Designing a minibinder for a Streptomyces response regulator receiver domain

The surface the binder covers is a stretch of helix and the loops beside it, where nonpolar side chains lie among charged ones. It belongs to a response regulator receiver domain-containing protein from Streptomyces, and the binder is a helical miniprotein of 71 residues. All structures and binding outcomes here are computed predictions, and none comes from an experiment.

Target sequence: MRCLIVDDCPDFLRAAQCLLTGQGIEVVGMASDSAQALRQAEQLKPDVALVDIDLGGECGLELVGRMRLETGPPPPLVILVSVHAEEEYTGMIEESAAAGFLAKTALSGNAIRALLAEANEDHRESSIIWPPER

Starting binder sequence: SSEELFVEAIRYYIEIPELARRDPELNRAFREDMGRFDLENLTGEEVVEMLEILKRMLKKYEERERKRKKQ

Folding the sequences together gives this model.
């Protein structure tokens, strides 16, 4: 799994890279704003992008839509991340094109894999339980 | 386990800079204390040491915040 990390905080980029690499996720790029993220998504063709909702004056929710339209095909699946809880965003995440959301303190390779598995279930147009991996 | 301690330490490492946006003393402490750790090459002993430093740093911050709320 090839991952792009998008966040304006250098400490988060470094820590997330170390964490995810140690959990079997290849971090192919790190971007600190929307322009870098769009260029790297196009050039590196990651499977997933972790996008911070607060990009230092830019909005990660808007970047999700731009990635879907301006990169690929296929564009990366986007997981939104934040220091705030999902409940603080009051349905905005569900209205976005994002595949899911993770609080930064809950970030892990397993959490990413779980959200991507759920996205594949939604591709089948229903809440049909996908066969377990066992 | 050592993997569990590393994950715990990284979570503090992610959380503290966010708090430090509004606390210059916390930001300085984080920069001074974390600069000697190479996150890509931590030994098990360094993970324990880093985690203890991060916990102490947060505890000190929380004590200052309690006092500020009193004012």
């Amino acid at each position: 799994m090839r991952c792009l990390i998008v966040d304006d905080c250098p400490d988060f980029l470094r820590a997330a890279q170390c964490l995810l690499t140690g959990q079997g996720i290849e971090v192919v790029g790190m971007a600190s704003d929307s322009a870098q993220a769009l260029r790297q998504a196009e050039q590196l063709k990651p499977d997933v992008a972790l996008v911070d909702i607060d990009l230092g004056g830019e909005c990660g929710l808007e970047l999700v839509g731009r990635m879907r339209l301006e990169t690929g095909p296929p564009p990366p699946l986007v997981i939104l991340v934040s220091v705030h809880a999902e409940e603080e965003y009051t349905g905005m995440i569900e209205e976005s094109a994002a595949a899911g959301f993770l609080a930064k303190t809950a970030l892990s390779g397993n959490a990413i894999r779980a959200l991507l598995a759920e996205a594949n279930e939604d591709h089948r147009e229903s809440s049909i339980i996908w066969p377990p991996e066992r | 386990s050592s993997e569990e301690l590393f994950v715990e330490a990284i979570r503090y490492y992610i959380e503290i800079p966010e708090l430090a946006r509004r606390d210059p003393e916390l930001n300085r402490a984080f920069r001074e204390d974390m600069g000697r750790f190479d996150l890509e090459n931590l030994t098990g002993e360094e993970v324990v040491e880093m985690l203890e430093i991060l916990k102490r740093m947060l505890k000190k911050y929380e004590e200052r915040e309690r006092k500020r709320k009193k004012q």

Each design makes one or more replacements in the working design, the best so far, and is compared with it. Replacements are always in the binder.

1. Problem: Assume E18->R, F30->K, L39->I and E40->L are introduced together. Is binding predicted to drop? Solution: Yes, sharply, and the start remains the working design. Originally, E18 rests on target V83 and L39 on target R14 and A15, while F30 and E40 only graze the target. The variant has no reliable pose, and no one replacement can be blamed.

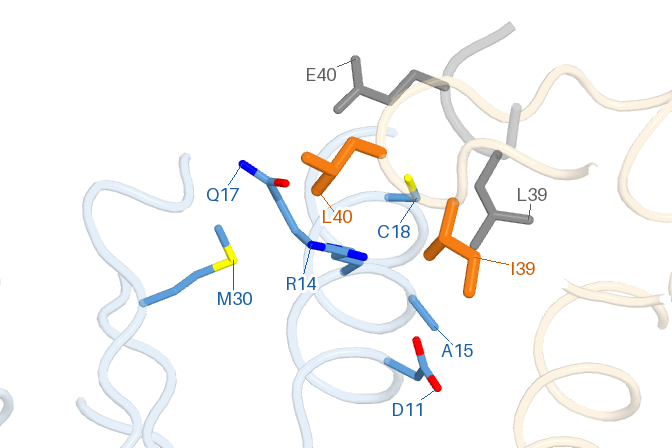
L39->I and E40->L near target R14, A15, Q17 and C18, with old side chains gray, new ones orange and target residues blue. Here and below, any dashes link polar atoms that lie close in one sampled model; the text follows the consensus of the predictions, so the two can differ.

2. Problem: What is your verdict on G44->P, in helix 3: a help, a hindrance or neither? Solution: A predicted help, and P44 enters the working design. Neither residue has a steady contact with the target, so the effect is presumably indirect. Proline may stiffen the beginning of the helix where glycine leaves it flexible.

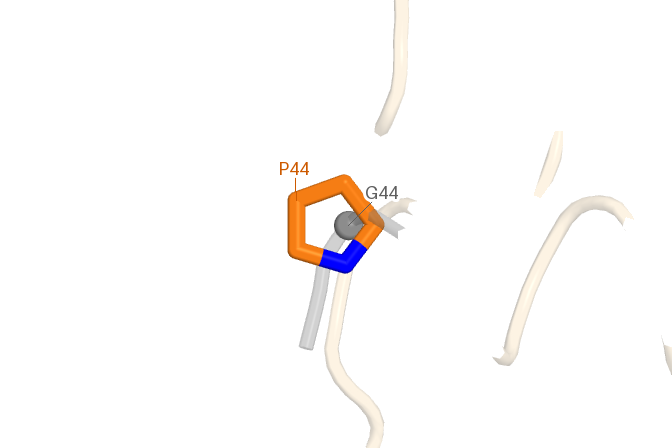
G44->P, with no target residue close enough to draw.

3. Problem: Can you say whether R11->K, in helix 1, raises predicted binding? Solution: It doesn't; binding is about flat, and R11 stays. Arginine lies against target T105 and hydrogen bonds to its backbone, whereas lysine only brushes it. That hydrogen bond seems to add little as arginine makes it.

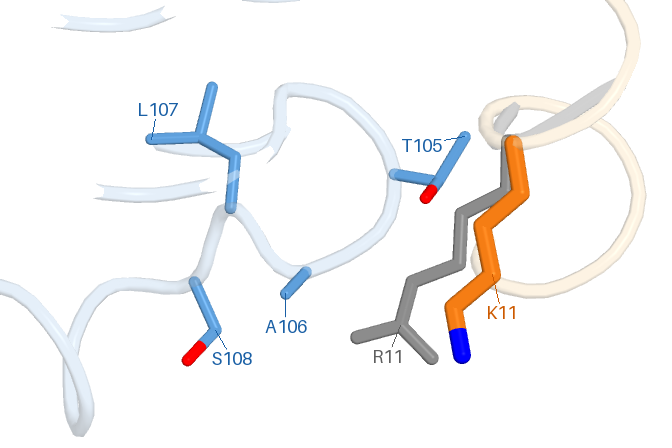
R11->K beside target T105, A106, L107 and S108.

4. Problem: Suppose I14->E is made in helix 1. Is binding predicted to fall? Solution: Yes, a long way, so I14 is kept. Isoleucine nestles against target F12, A15 and K104, and with glutamate the binder finds no dependable placement. Burying a charge on this largely nonpolar patch probably costs more than the nearby lysine could repay.

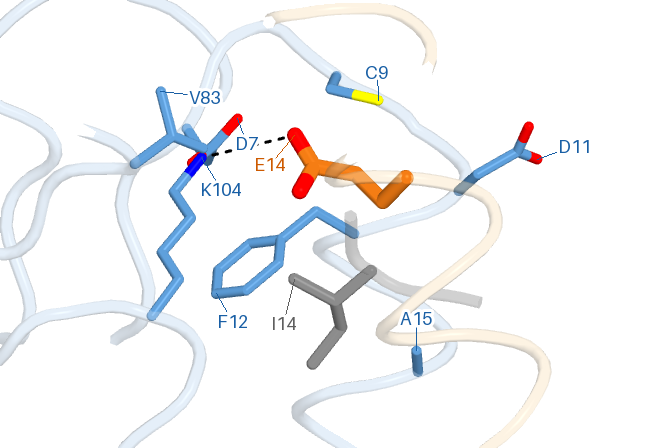
I14->E among target residues including F12, A15 and K104.

5. Problem: Would you call E18->L, in helix 1, a help, a hindrance or neither? Solution: A large predicted hindrance, and E18 stays. Glutamate touches target V83 and forms a salt bridge with target K104, although it also sits near the like charges of target D7 and D52. Leucine leaves the pose uncertain, suggesting that the acid's attraction outweighs its repulsions.

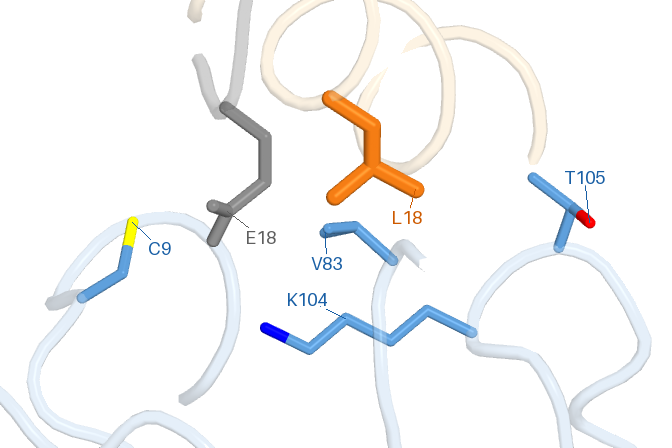
E18->L near target C9, V83, K104 and T105.

6. Problem: Does R21->M, in helix 1, raise predicted binding? Solution: It doesn't; it lowers it greatly, and R21 is retained. Arginine pairs with target D8 here, and with target D54 in the starting model. Methionine is long but uncharged, and gives no convincing pose. This acidic edge appears to need a positive partner.

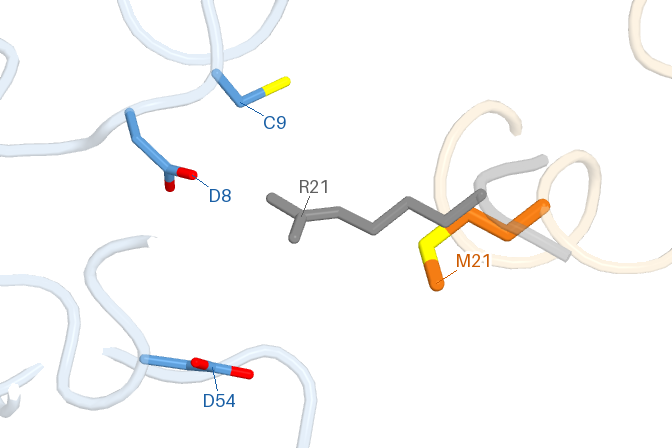
R21->M near target D8, C9 and D54.

7. Problem: If the loop takes E40->G, is binding predicted to drop? Solution: No, it is predicted to rise, and G40 is carried forward. Glutamate skims target Q17 and C18, glycine skims only C18, and binder V7 loses its contact with target L19. These contacts don't explain the gain, though glycine may let the loop turn more comfortably.

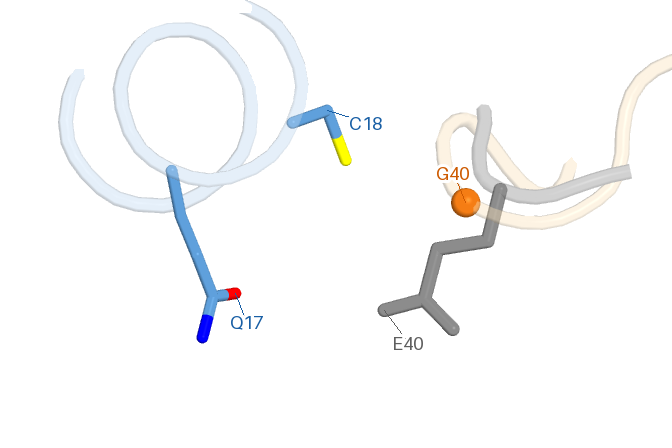
E40->G beside target Q17 and C18.

8. Problem: How do you judge L39->I by itself, in the same loop: help, hindrance or neither? Solution: A predicted hindrance, so L39 stays. Both side chains lie against target R14, A15 and C18. With the partners unchanged, shape is the likely cause, since isoleucine branches closer to the backbone and may fit the helix surface less snugly.

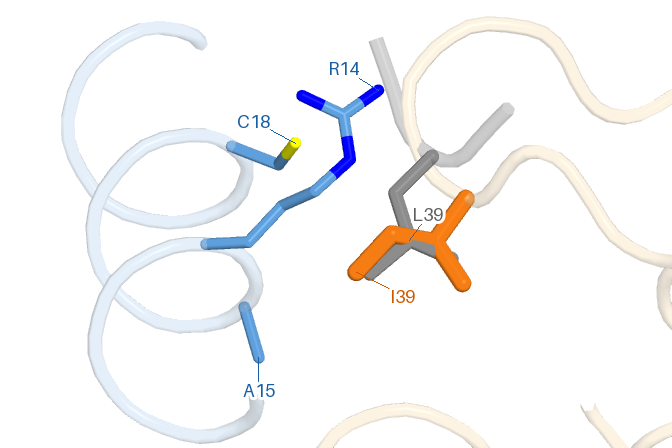
L39->I against target R14, A15 and C18.

9. Problem: Do R11->K, E18->L, F30->M and L39->I together raise predicted binding? Solution: They don't; they lower it steeply, and none is adopted. In the working design, R11 bonds to the backbone of target T105, E18 pairs with target K104, F30 touches target D11 and L39 covers the target helix. The variant cannot be placed with confidence. E18->L and L39->I each do harm alone and plausibly contribute, while the effect of F30->M is unknown.

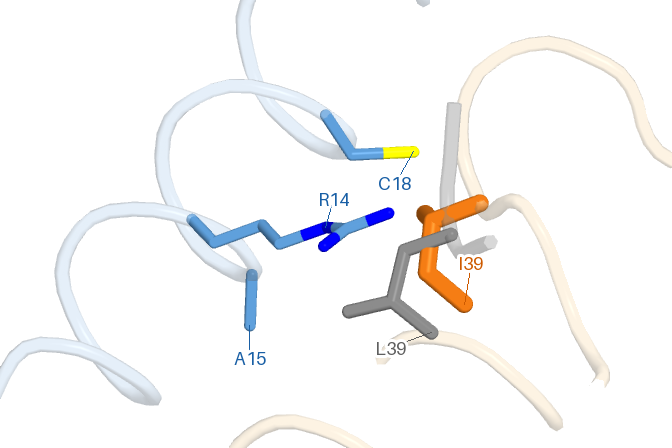
L39->I, one of this design's replacements, with target R14, A15 and C18.

10. Problem: Assume F6->Y is introduced in helix 1. Is binding predicted to weaken? Solution: No, it is predicted to stay about level, and F6 remains for now. Phenylalanine leans on target C18, while tyrosine makes only glancing contact with C18 and L19. This spot seems to tolerate the added hydroxyl without rewarding it.

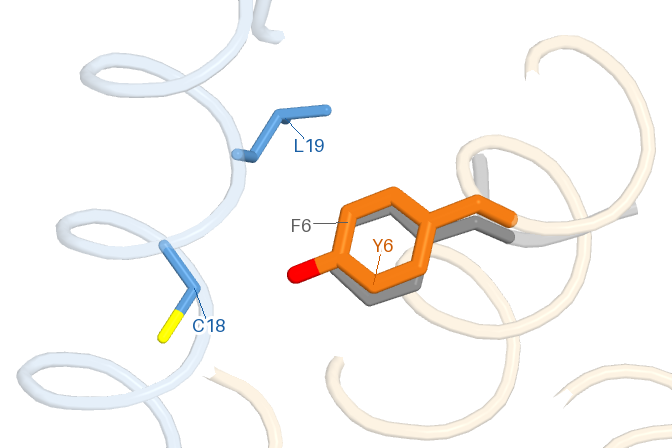
F6->Y near target C18 and L19.

11. Problem: What is the verdict on I14->E now that the working design carries G40? Solution: Again a large predicted hindrance, and I14 stays. Isoleucine still meets target F12, A15 and K104, and glutamate again yields no trustworthy pose. The repeat supports the inference that this position needs a nonpolar side chain.

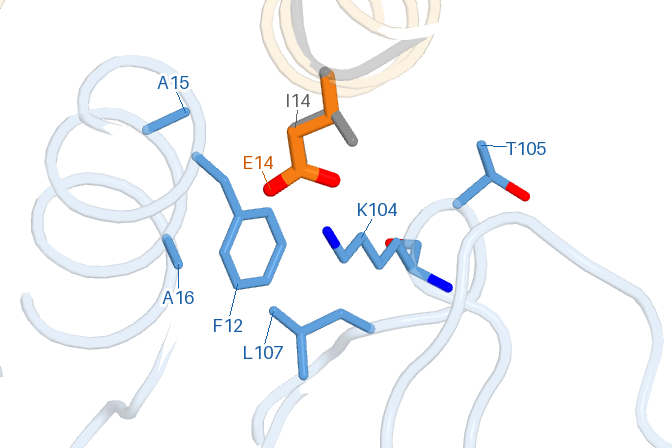
I14->E, laid onto the earlier design's pose, near target F12, A15 and K104.

12. Problem: Can you say whether L39->V, in the loop, raises predicted binding? Solution: It doesn't; it lowers it substantially, and leucine is kept. Valine gives up leucine's packing against target R14 and A15 and scarcely reaches C18. Binder V7 regains target L19, but binder P17 loses target D11. Valine branches early like isoleucine and is also shorter, which may explain its larger penalty.

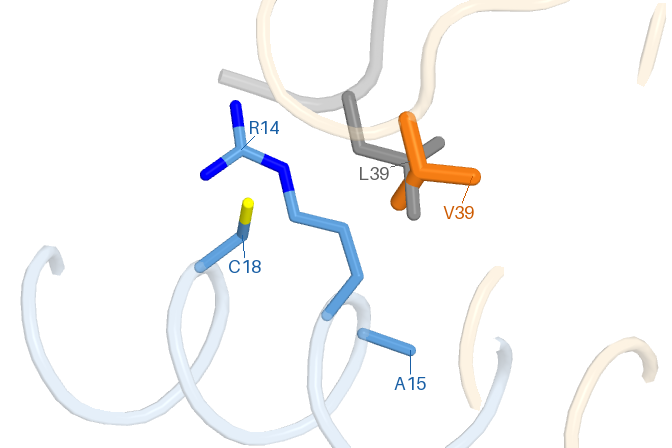
L39->V facing target R14, A15 and C18.

13. Problem: Suppose the replacement is L39->Q. Is binding predicted to drop? Solution: Yes, heavily, and L39 stays. Leucine spans target R14, A15 and C18, whereas glutamine leaves the binder without a settled pose. Glutamine has the reach but ends in a polar amide, so the site appears to want both leucine's shape and its hydrophobicity.

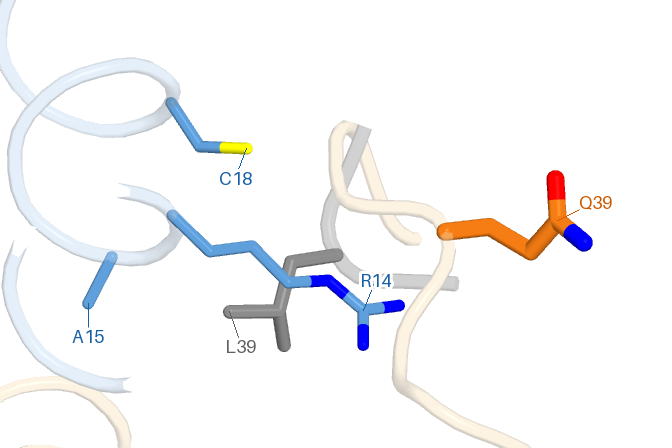
L39->Q, laid onto the earlier design's pose, with target R14, A15 and C18.

14. Problem: Is R11->H, in helix 1, a help, a hindrance or neither? Solution: A predicted help, and H11 joins the working design. Arginine hydrogen bonds to the backbone of target T105. Histidine bonds to the backbone of both T105 and L107 and lies against T105 and A106, while binder V7 recovers target L19. A compact ring with two nitrogens may suit this loop better than the flexible chains of arginine and lysine.

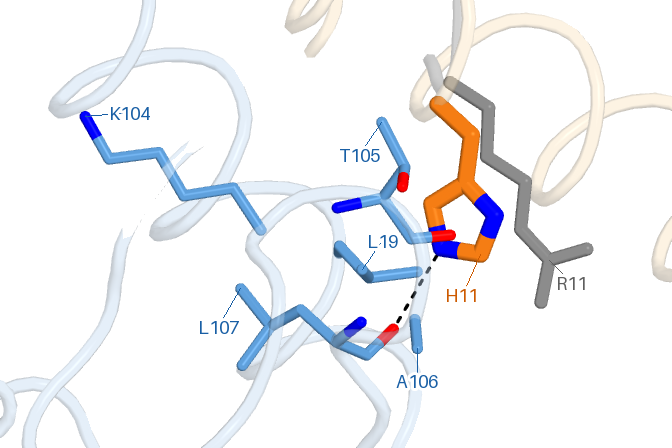
R11->H beside target K104, T105, A106 and L107.

15. Problem: Do F6->Y, P17->A, E18->D and E52->A together raise predicted binding? Solution: They do, and all four are carried forward. Y6 touches target L19, where F6 touches both C18 and L19. A17 keeps proline's contact with target D11, D18 keeps glutamate's with target V83, and position 52, in helix 3, has no steady partner either way. Binder R21 gains a salt bridge with target D8 and contact with C9. Alanine may regularize helix 1, and aspartate preserves the negative charge, but no single replacement can be credited.

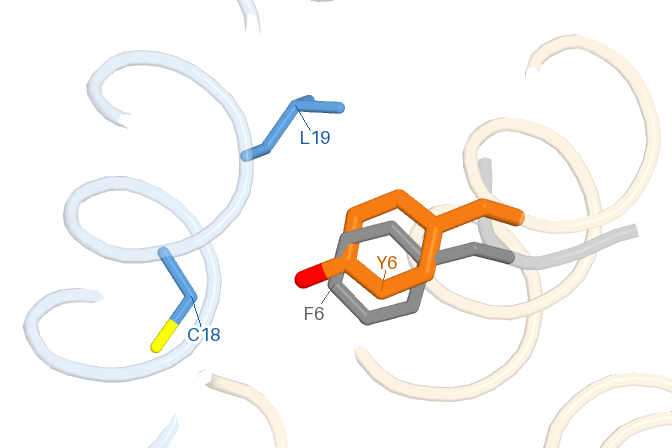
F6->Y, one of this design's replacements, near target C18 and L19.

16. Problem: If Y13->K is introduced in helix 1, is binding predicted to fall? Solution: Yes, by a wide margin, and Y13 is retained. Tyrosine lies across target D11 and A15, but lysine holds no steady contact. The binder shifts, and its Y6 comes away from target L19. The broad ring probably helps seat the helix in a way a positive charge cannot, even with an aspartate available.

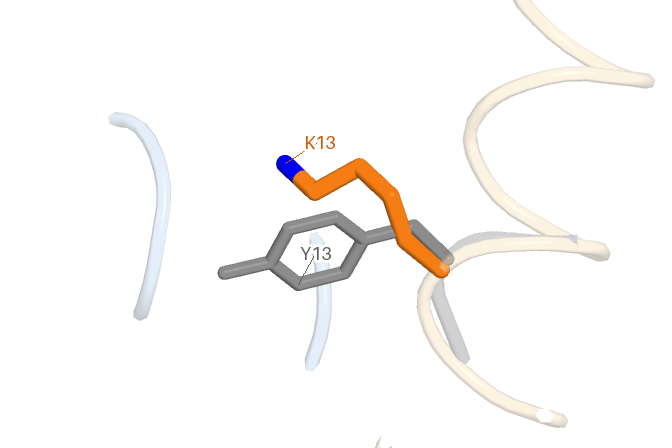
Y13->K, with the old binder laid onto the new pose and no target residue close enough to draw.

17. Problem: What is your verdict on I14->V, R21->W, F30->V and R31->A together? Solution: A large predicted hindrance, and none is kept. V14 still meets target F12 and K104 but misses A15. W21 trades the salt bridge with target D8 for a hydrogen bond and packing along target D8, C9 and P10. In helix 2, position 30 still only grazes target D11, and A31 loses arginine's salt bridge to it. Binder I10 and A17 lose target A15 and D11, respectively. New links from binder Y13 to target D11 and binder R22 to target D54 apparently don't compensate, though the blame cannot be divided.

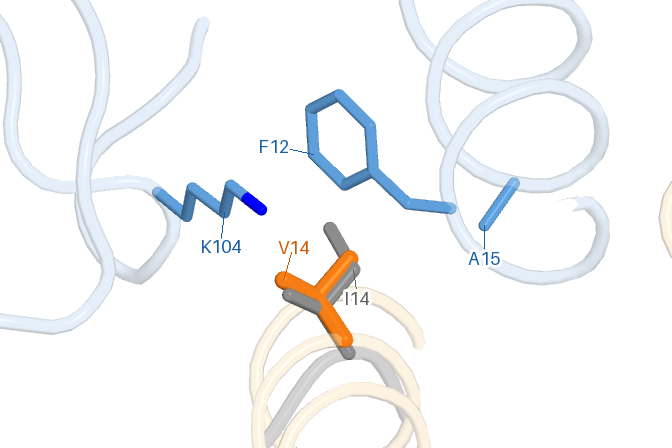
I14->V, one of this design's replacements, with target F12, A15 and K104.

18. Problem: Does R31->K, in helix 2, raise predicted binding? Solution: It doesn't; binding is about flat, and R31 stays. Arginine's salt bridge with target D11 dwindles to a faint touch with lysine, while binder Y13 gains a hydrogen bond to D11. The bridge may be dispensable, or the new bond may offset its loss.

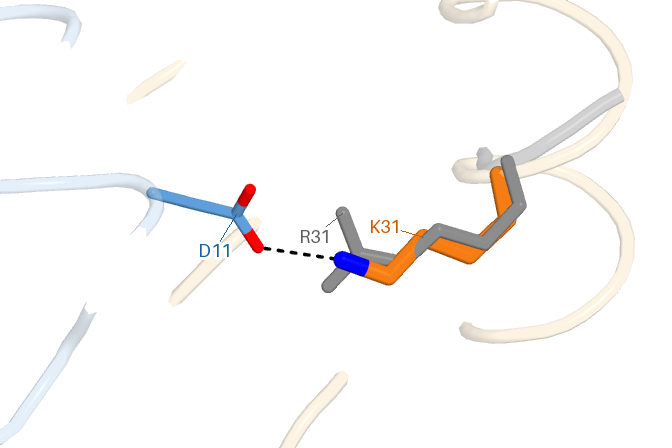
R31->K beside target D11.

The best overall is design 15, which carries F6->Y, R11->H, P17->A, E18->D, E40->G, G44->P and E52->A. It has a confidently modelled interface and is predicted to bind far better than the start.

Final binder sequence: SSEELYVEAIHYYIEIADLARRDPELNRAFREDMGRFDLGNLTPEEVVEMLAILKRMLKKYEERERKRKKQ

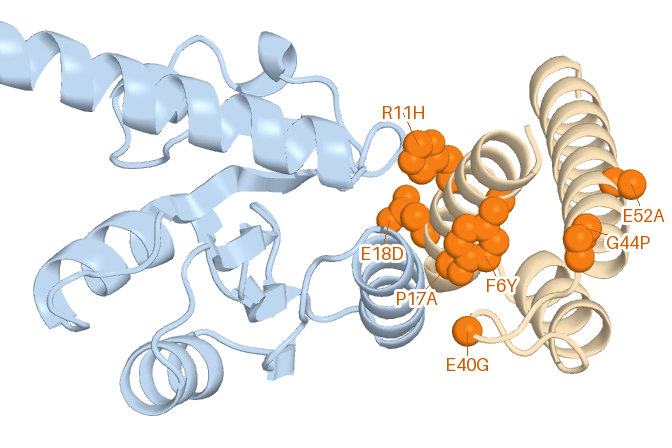
The final complex, with the target pale blue, the binder pale orange and side chains that differ from the start as orange spheres.

For this target, the predictions favor a nonpolar core on the helix: binder I14 against target F12, A15 and K104, the ring of binder Y13 over target D11 and A15, and leucine at binder position 39 against target A15 and C18. Binder Y6, V7 and I10 extend that cover to target L19.

Around the core, they favor histidine at binder position 11 for the backbone of target T105 and L107, an acid at 18 beside target V83, and arginine at 21 for target D8. Binder R31 and D38 pair with target D11 and R14, though the first tolerates lysine and the second is untested. Glycine at 40 and proline at 44 help with little or no target contact.

The predictions weigh against glutamate at binder position 14, lysine at 13, nonpolar substitutes for the charges at 18 and 21, and an early-branching, shorter or polar side chain at 39.